# Shaping a minibinder for a Stage 0 sporulation protein A homolog

A tyrosine ring stands out from a helix on our target, a bacterial Stage 0 sporulation protein A homolog. Beside it lies a patch of leucine, phenylalanine and proline, edged by positively charged side chains. The binder is a helical protein of 63 residues.

Target sequence: MDSKILLAEDEAKIRQLVSSYLVREGFKVIEAADGQQAVDRFEDNEDVVLVMLDVMMPRKDGFDACREIREKSDVPILMLTARDAEQDEVTGFRMGADEYISKPFSPTILVTRVKNLLKRTAANDMSDVQVGGVKILYRERAVTVDGRRIVTTPKEFDLLYYLLKNVNIALTRDQIICTVWEMDYSGDDRTVDTHIKCLRAKLGPYAKCIITVRKVGYKFEWLE

Starting binder sequence: SHVAPEDIDRFWYLIQTDQPDETVRFFYQLERKYGENDDIRFLRMLLRNFLRQEEEERARAAQ

Backbone model:
Amino acid sequence: MDSKILLAEDEAKIRQLVSSYLVREGFKVIEAADGQQAVDRFEDNEDVVLVMLDVMMPRKDGFDACREIREKSDVPILMLTARDAEQDEVTGFRMGADEYISKPFSPTILVTRVKNLLKRTAANDMSDVQVGGVKILYRERAVTVDGRRIVTTPKEFDLLYYLLKNVNIALTRDQIICTVWEMDYSGDDRTVDTHIKCLRAKLGPYAKCIITVRKVGYKFEWLE
Amino acid sequence: SHVAPEDIDRFWYLIQTDQPDETVRFFYQLERKYGENDDIRFLRMLLRNFLRQEEEERARAAQ
Repeated sequence: MDSKILLAEDEAKIRQLVSSYLVREGFKVIEAADGQQAVDRFEDNEDVVLVMLDVMMPRKDGFDACREIREKSDVPILMLTARDAEQDEVTGFRMGADEYISKPFSPTILVTRVKNLLKRTAANDMSDVQVGGVKILYRERAVTVDGRRIVTTPKEFDLLYYLLKNVNIALTRDQIICTVWEMDYSGDDRTVDTHIKCLRAKLGPYAKCIITVRKVGYKFEWLE
Repeated sequence: SHVAPEDIDRFWYLIQTDQPDETVRFFYQLERKYGENDDIRFLRMLLRNFLRQEEEERARAAQ
């Protein structure tokens, strides 16, 4: 399921530039050309996970749209602002914005801010997960195997959580790296393989549930 | 095999500041520097979209 981002920007060339880059990153993008369209399309799309709003838009500006959306939702809101617009940042935070990017902006910084905002929201909304005898108590950052607590490193915890949340789905090494190690990872591709090996050593009878899918990656398999 | 982030940043800057002739020139420089790869194919698509939108805006202004 592709995460939906609502993008409100009145300049067609900037809207298409941002939209195209977000689509390349695996997002579904809902576009709006003004603040009123942004509010309307947010209401029409229940599964929007992030809203990007230009400050200067016709009919309804980004601050007004931000306020209206925030009255209805805790969705992450990222504001696009003109260069040297410090007052816009203050106003936007008052209206409930979560982040700012100044124009002209870097695509790498844009995507990093989007992914970081989504990561913070996912962490706040994440719940415990259990597959077979393997249970993660998310807020406690604790893992139990058949009721017995095991010790994991932070990365082993995040990797196991990702596998369990996607039970029976093969995840590529690239998907795992992007999700667990984020965009900052520049090291050896074998880091995933090493962490899988460490998890198998700790999962006892459930080690066999982590399946190597040749030429693809890994999955946690659980057939009831 | 990947276009350097500073080159991608400059390409985006030229589009955001509405410099079509310089964006075309810079794209051909990138194509020479990096050859054909997934990043270059993506930047070419972005360039085509940008130029199409510039032509459409010019047509509307003549209205």

Every structure and effect on binding described here comes from computation, not experiment.

Initially, the binder's first helix sets Trp12 against target Tyr21 and its nonpolar neighbours, while its third helix runs from target Arg24 to Lys13. Each design mutates the current lead, meaning the best binder so far.

## Design 1

Would Asp9→Leu with Asp38→Ala leave binding unaffected?

Result: No, predicted binding drops sharply. In the starting binder, Asp9 on helix 1 hydrogen-bonds to target Ser106, while Asp38 on helix 3 only grazes target Arg24. Leucine cannot form that bond, but the mutant cannot be placed reliably on the target, so the cause is uncertain.

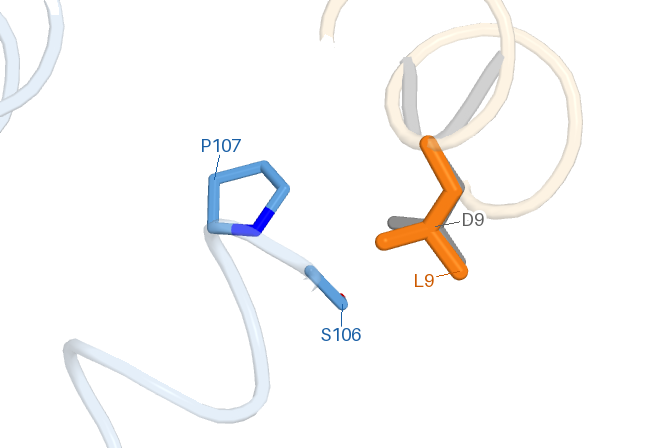
Asp9→Leu near target Ser106 and Pro107, overlaid on the earlier pose, with the old side chain gray, the new one orange and target residues blue. The close-ups each come from a single predicted structure, whose polar contacts are dashed; the text counts only contacts that most of the models share.

## Design 2

Does Phe42→Ile with Leu46→Tyr loosen the binder's hold?

Result: Yes, the modelled hold is greatly reduced. On helix 3, Phe42 rests against target Ser20, Tyr21 and Arg24, and Leu46 against target Leu17. No dependable arrangement emerges for the mutant. Removing one ring and adding another a turn away may spoil the fit between the helices.

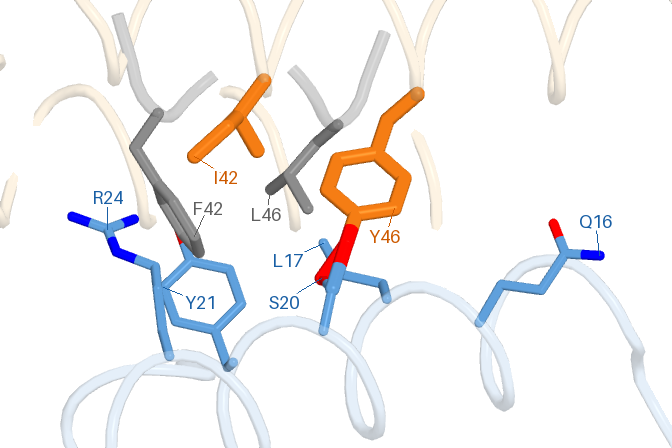
Phe42→Ile and Leu46→Tyr beside target Leu17, Ser20, Tyr21 and Arg24.

## Design 3

Is Gln53→Leu an upgrade?

Result: Yes, a large predicted upgrade, and it becomes the current lead. Gln53 on helix 3 lies against target Lys13 and Gln16. Leucine keeps those contacts and adds target Ala12, while binder Glu57 gains a salt bridge to target Lys13. A nonpolar side chain probably suits alanine's methyl group and the carbon stems of its polar neighbours.

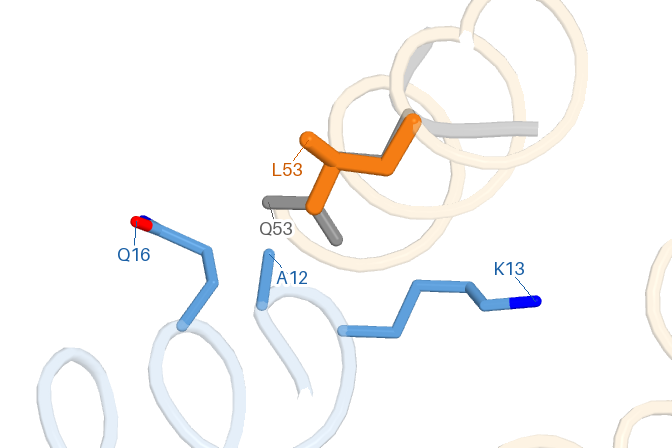
Gln53→Leu beside target Ala12, Lys13 and Gln16.

## Design 4

Does Phe42→Asn with Glu54→Asp improve binding, or is it a liability?

Result: The pair is a serious predicted liability. Asn42 still meets target Arg24 but loses Ser20 and Tyr21. Further along helix 3, Asp54 preserves glutamate's salt bridge to target Lys13 and also rests against it. Lost aromatic packing is therefore the likelier cause.

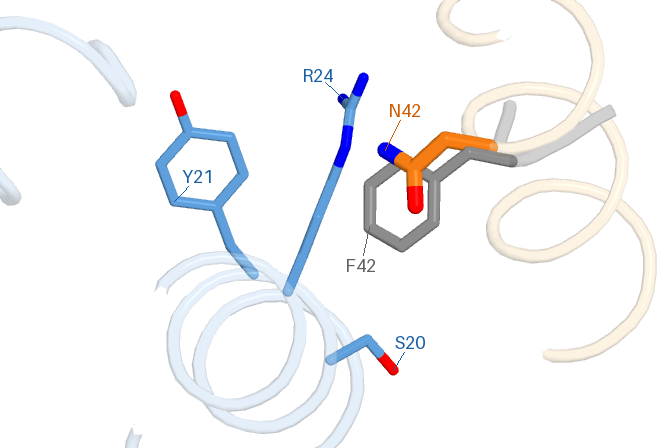
Phe42→Asn beside target Ser20, Tyr21 and Arg24.

## Design 5

How would you rate Glu6→Arg with Asp9→Ser: helps, hurts or neutral?

Result: It helps predicted binding, and both mutations carry forward. On helix 1, Glu6 has no lasting target contact, whereas Arg6 forms a salt bridge with target Asp174. Ser9 trades aspartate's packing against target Ser106 for glancing contacts there and nearby, and binder Tyr13 gains contact with target Met183. The new charge pair is a plausible contributor, though neither mutation is tested alone.

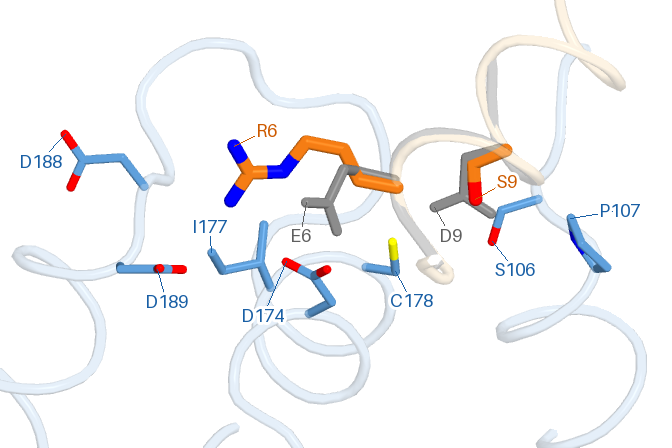
Glu6→Arg and Asp9→Ser near target Ser106, Pro107, Asp174 and Cys178, with the old binder overlaid on the new pose.

## Design 6

Does Glu57→Trp damage binding?

Result: It does; computed binding suffers badly. Glu57, late in helix 3, forms a salt bridge with target Lys13, while tryptophan finds no steady partner. Charge appears more useful here than a large ring.

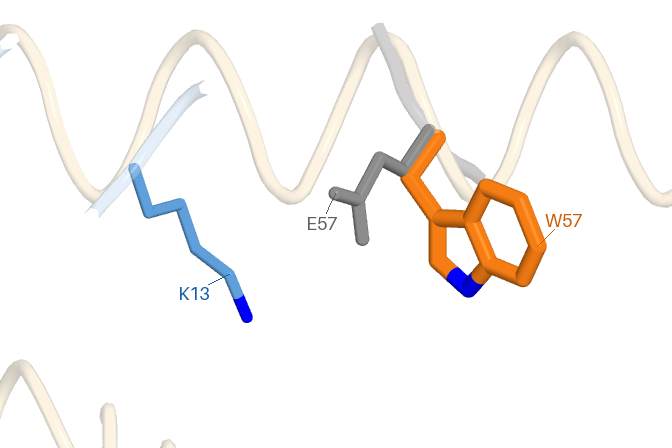
Glu57→Trp near target Lys13.

## Design 7

Is it true that Glu54→Asp alone would leave binding unaffected?

Result: No, predicted binding rises, giving a new lead. Both acids lie against target Lys13 and form a salt bridge with it, so the contacts do not explain the gain. The outcome does strengthen the suspicion that Phe42→Asn caused the loss in design 4.

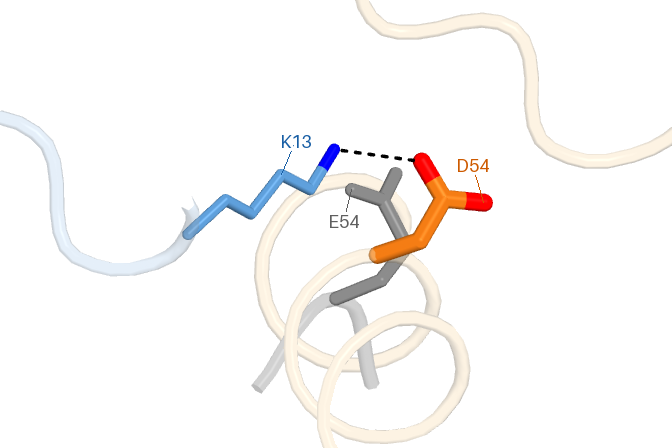
Glu54→Asp beside target Lys13.

## Design 8

Do Pro5→Gln, Asp38→Gln and Leu53→Phe together reduce the binder's hold?

Result: Yes, the predicted hold is far weaker. Position 5 on helix 1 exchanges contact with target Cys178 for a hydrogen bond to Thr108, and position 38 still only brushes target Arg24. Phe53 keeps target Ala12 and Gln16, but both it and binder Asp54 lose their packing against target Lys13. That disruption may outweigh a new contact between binder Gln16 and target Ile14, although no mutation is isolated.

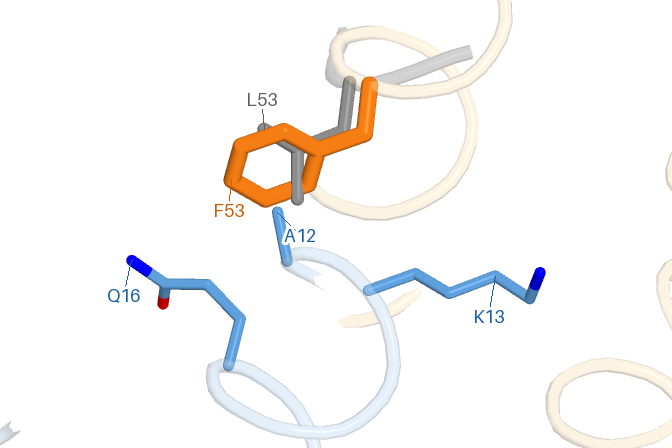
Leu53→Phe beside target Ala12, Lys13 and Gln16.

## Design 9

Is Asn49→Glu an upgrade?

Result: No, it is a predicted downgrade. Either side chain reaches from helix 3 to target Gln16, and binder Ser9 gains packing against target Met183. The mutation adds length and negative charge, but the contacts offer no clear reason for the decline.

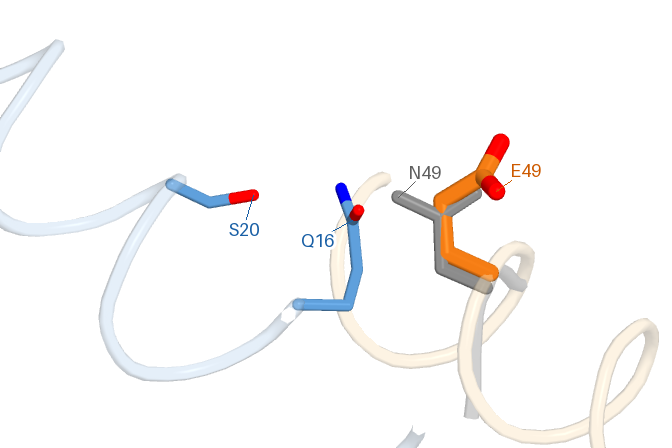
Asn49→Glu near target Gln16 and Ser20.

## Design 10

Does Glu55→Ala improve binding, or is it a liability?

Result: Neither; it is predicted to be about neutral, and the current lead stays. This helix 3 position has no consistent target contact before or after, which probably explains its tolerance.

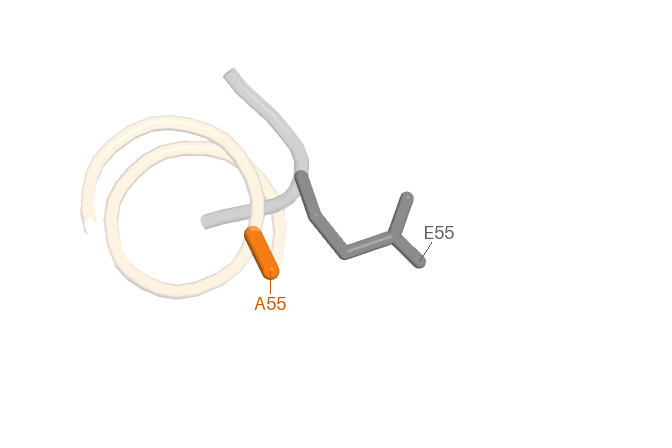
Glu55→Ala, with no target residue close enough to draw.

## Design 11

Does Phe42→Tyr help, hurt or make no difference?

Result: It hurts predicted binding. Tyrosine retains target Tyr21 and Arg24 but loses Ser20. Elsewhere, binder Trp12 loses target Val18 and binder Gln16 gains target Leu17. Accommodating the added hydroxyl may shift the interface.

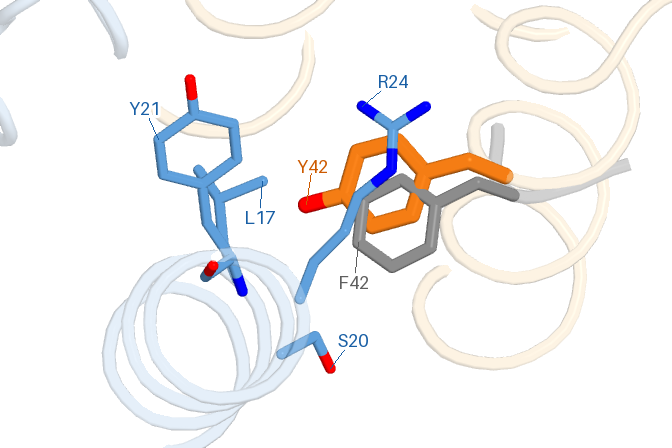
Phe42→Tyr among target Leu17, Ser20, Tyr21 and Arg24.

## Design 12

In your assessment, does Leu53→Arg damage binding?

Result: It does; modelled binding suffers severely. Leucine fits against target Ala12, Lys13 and Gln16, whereas the arginine mutant has no trustworthy placement. A positive charge beside target Lys13 could cause repulsion as well as sacrifice nonpolar packing.

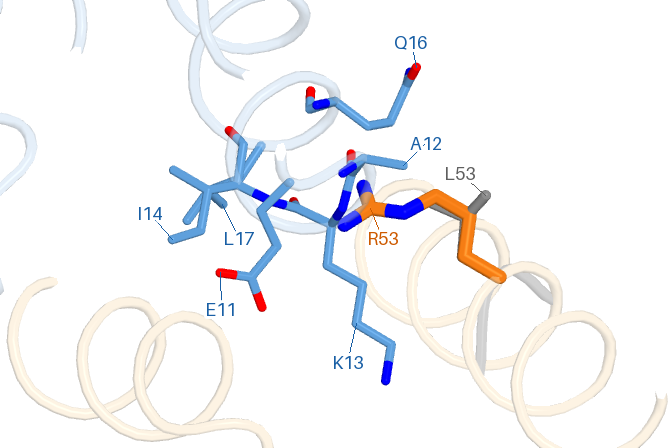
Leu53→Arg overlaid on the earlier pose, near target Ala12, Lys13 and Gln16.

## Design 13

Would Arg10→Tyr leave binding unaffected?

Result: Yes, predicted binding is essentially unaffected, and the current lead keeps arginine. Arg10 on helix 1 touches target Tyr185, while tyrosine makes no persistent contact. The lost interaction seems to contribute little.

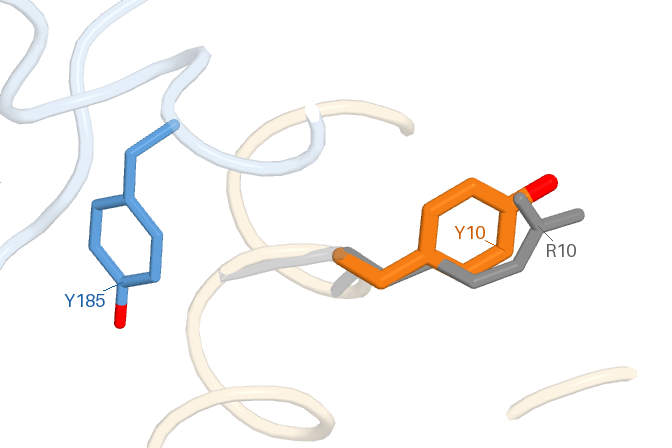
Arg10→Tyr near target Tyr185.

## Design 14

Do Ser9→Val, Asp38→Gln and Asp54→Tyr weaken the binder's hold?

Result: Yes, the computed hold is much reduced. Val9 settles against target Ser106, which serine only skims, and position 38 loses its faint contact with target Arg24. Tyr54 gives up the salt bridge to target Lys13 and scarcely reaches it. Losing that charge pair is a likely cause, but the other mutations may contribute.

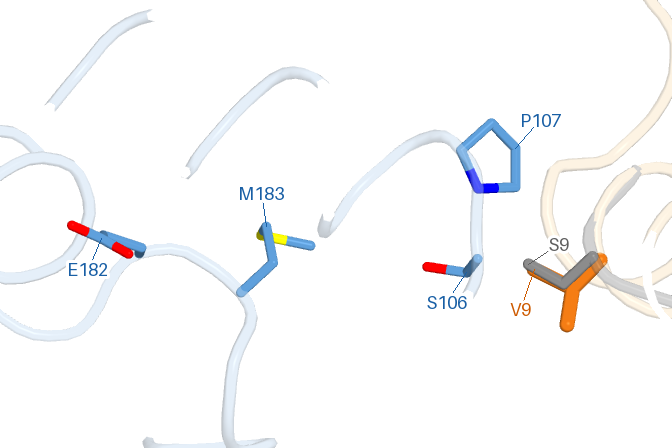
Ser9→Val near target Ser106, Pro107, Glu182 and Met183.

## Design 15

Is Asp39→Leu with Phe50→Tyr an upgrade?

Result: No, it is a large predicted downgrade. On helix 3, Leu39 loses aspartate's salt bridge to target Arg24, and binder Asp38 forms one instead. Either ring at position 50 lies against target Lys13. The replacement bridge may be inadequate, or the new hydroxyl may be costly.

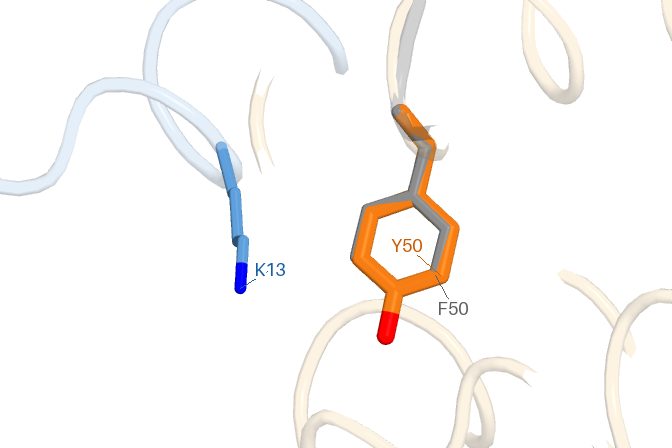
Phe50→Tyr beside target Lys13.

## Design 16

Do Trp12→Phe, Gln16→Met and Glu55→Ala improve binding, or are they a liability?

Result: They improve predicted binding and carry forward. On helix 1, the smaller Phe12 keeps target Leu17, Tyr21, Phe105, Ser106 and Pro107 but releases Val18 and Leu110. Met16 gives up glutamine's hydrogen bond to the backbone of target Phe105 and lies along Lys103, Pro104 and Phe105. Ala55 still has no steady contact and is neutral alone, so the gain probably comes from nonpolar fit at position 12, position 16 or both.

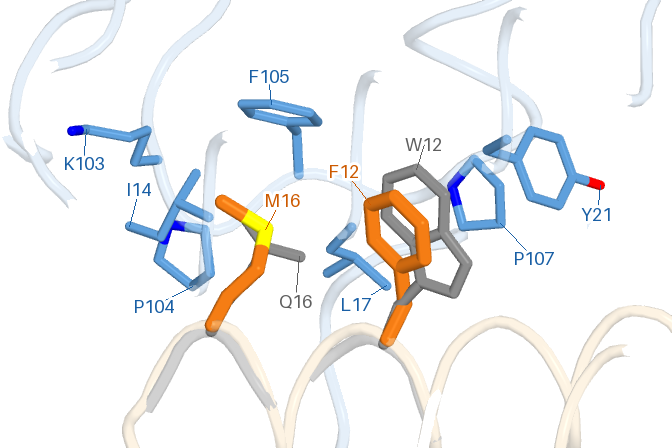
Trp12→Phe and Gln16→Met among target Leu17, Tyr21, Lys103, Pro104, Phe105 and Pro107.

## What this target wants

Design 16 is the best overall, with far better predicted binding than the start. It carries Glu6→Arg, Asp9→Ser, Trp12→Phe, Gln16→Met, Gln53→Leu, Glu54→Asp and Glu55→Ala.

Final binder sequence: SHVAPRDISRFFYLIMTDQPDETVRFFYQLERKYGENDDIRFLRMLLRNFLRLDAEERARAAQ

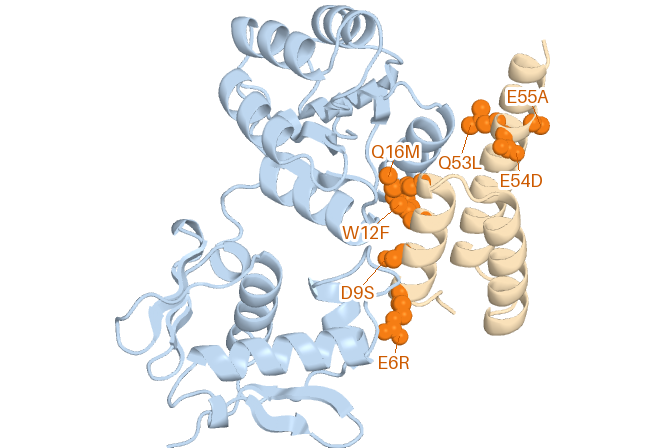
The final complex, with the target pale blue, the binder pale orange and side chains that differ from the start as orange spheres.

The predictions favor a nonpolar centre, with binder Phe12, Ile15, Met16 and Leu46 covering target Leu17 and the region around Phe105. They prefer phenylalanine at binder position 42, against target Tyr21, and leucine at 53, against target Ala12 and Lys13.

Around that centre they favor complementary charges: binder Asp39 for target Arg24, binder Asp54 and Glu57 for target Lys13, and binder Arg6, tested together with Ser9, for target Asp174. Binder positions 10 and 55 tolerate the mutations tried.

The predictions argue against tyrosine at binder position 42, glutamate at 49 and arginine at 53, and against replacing the salt-bridging acids with bulky uncharged side chains.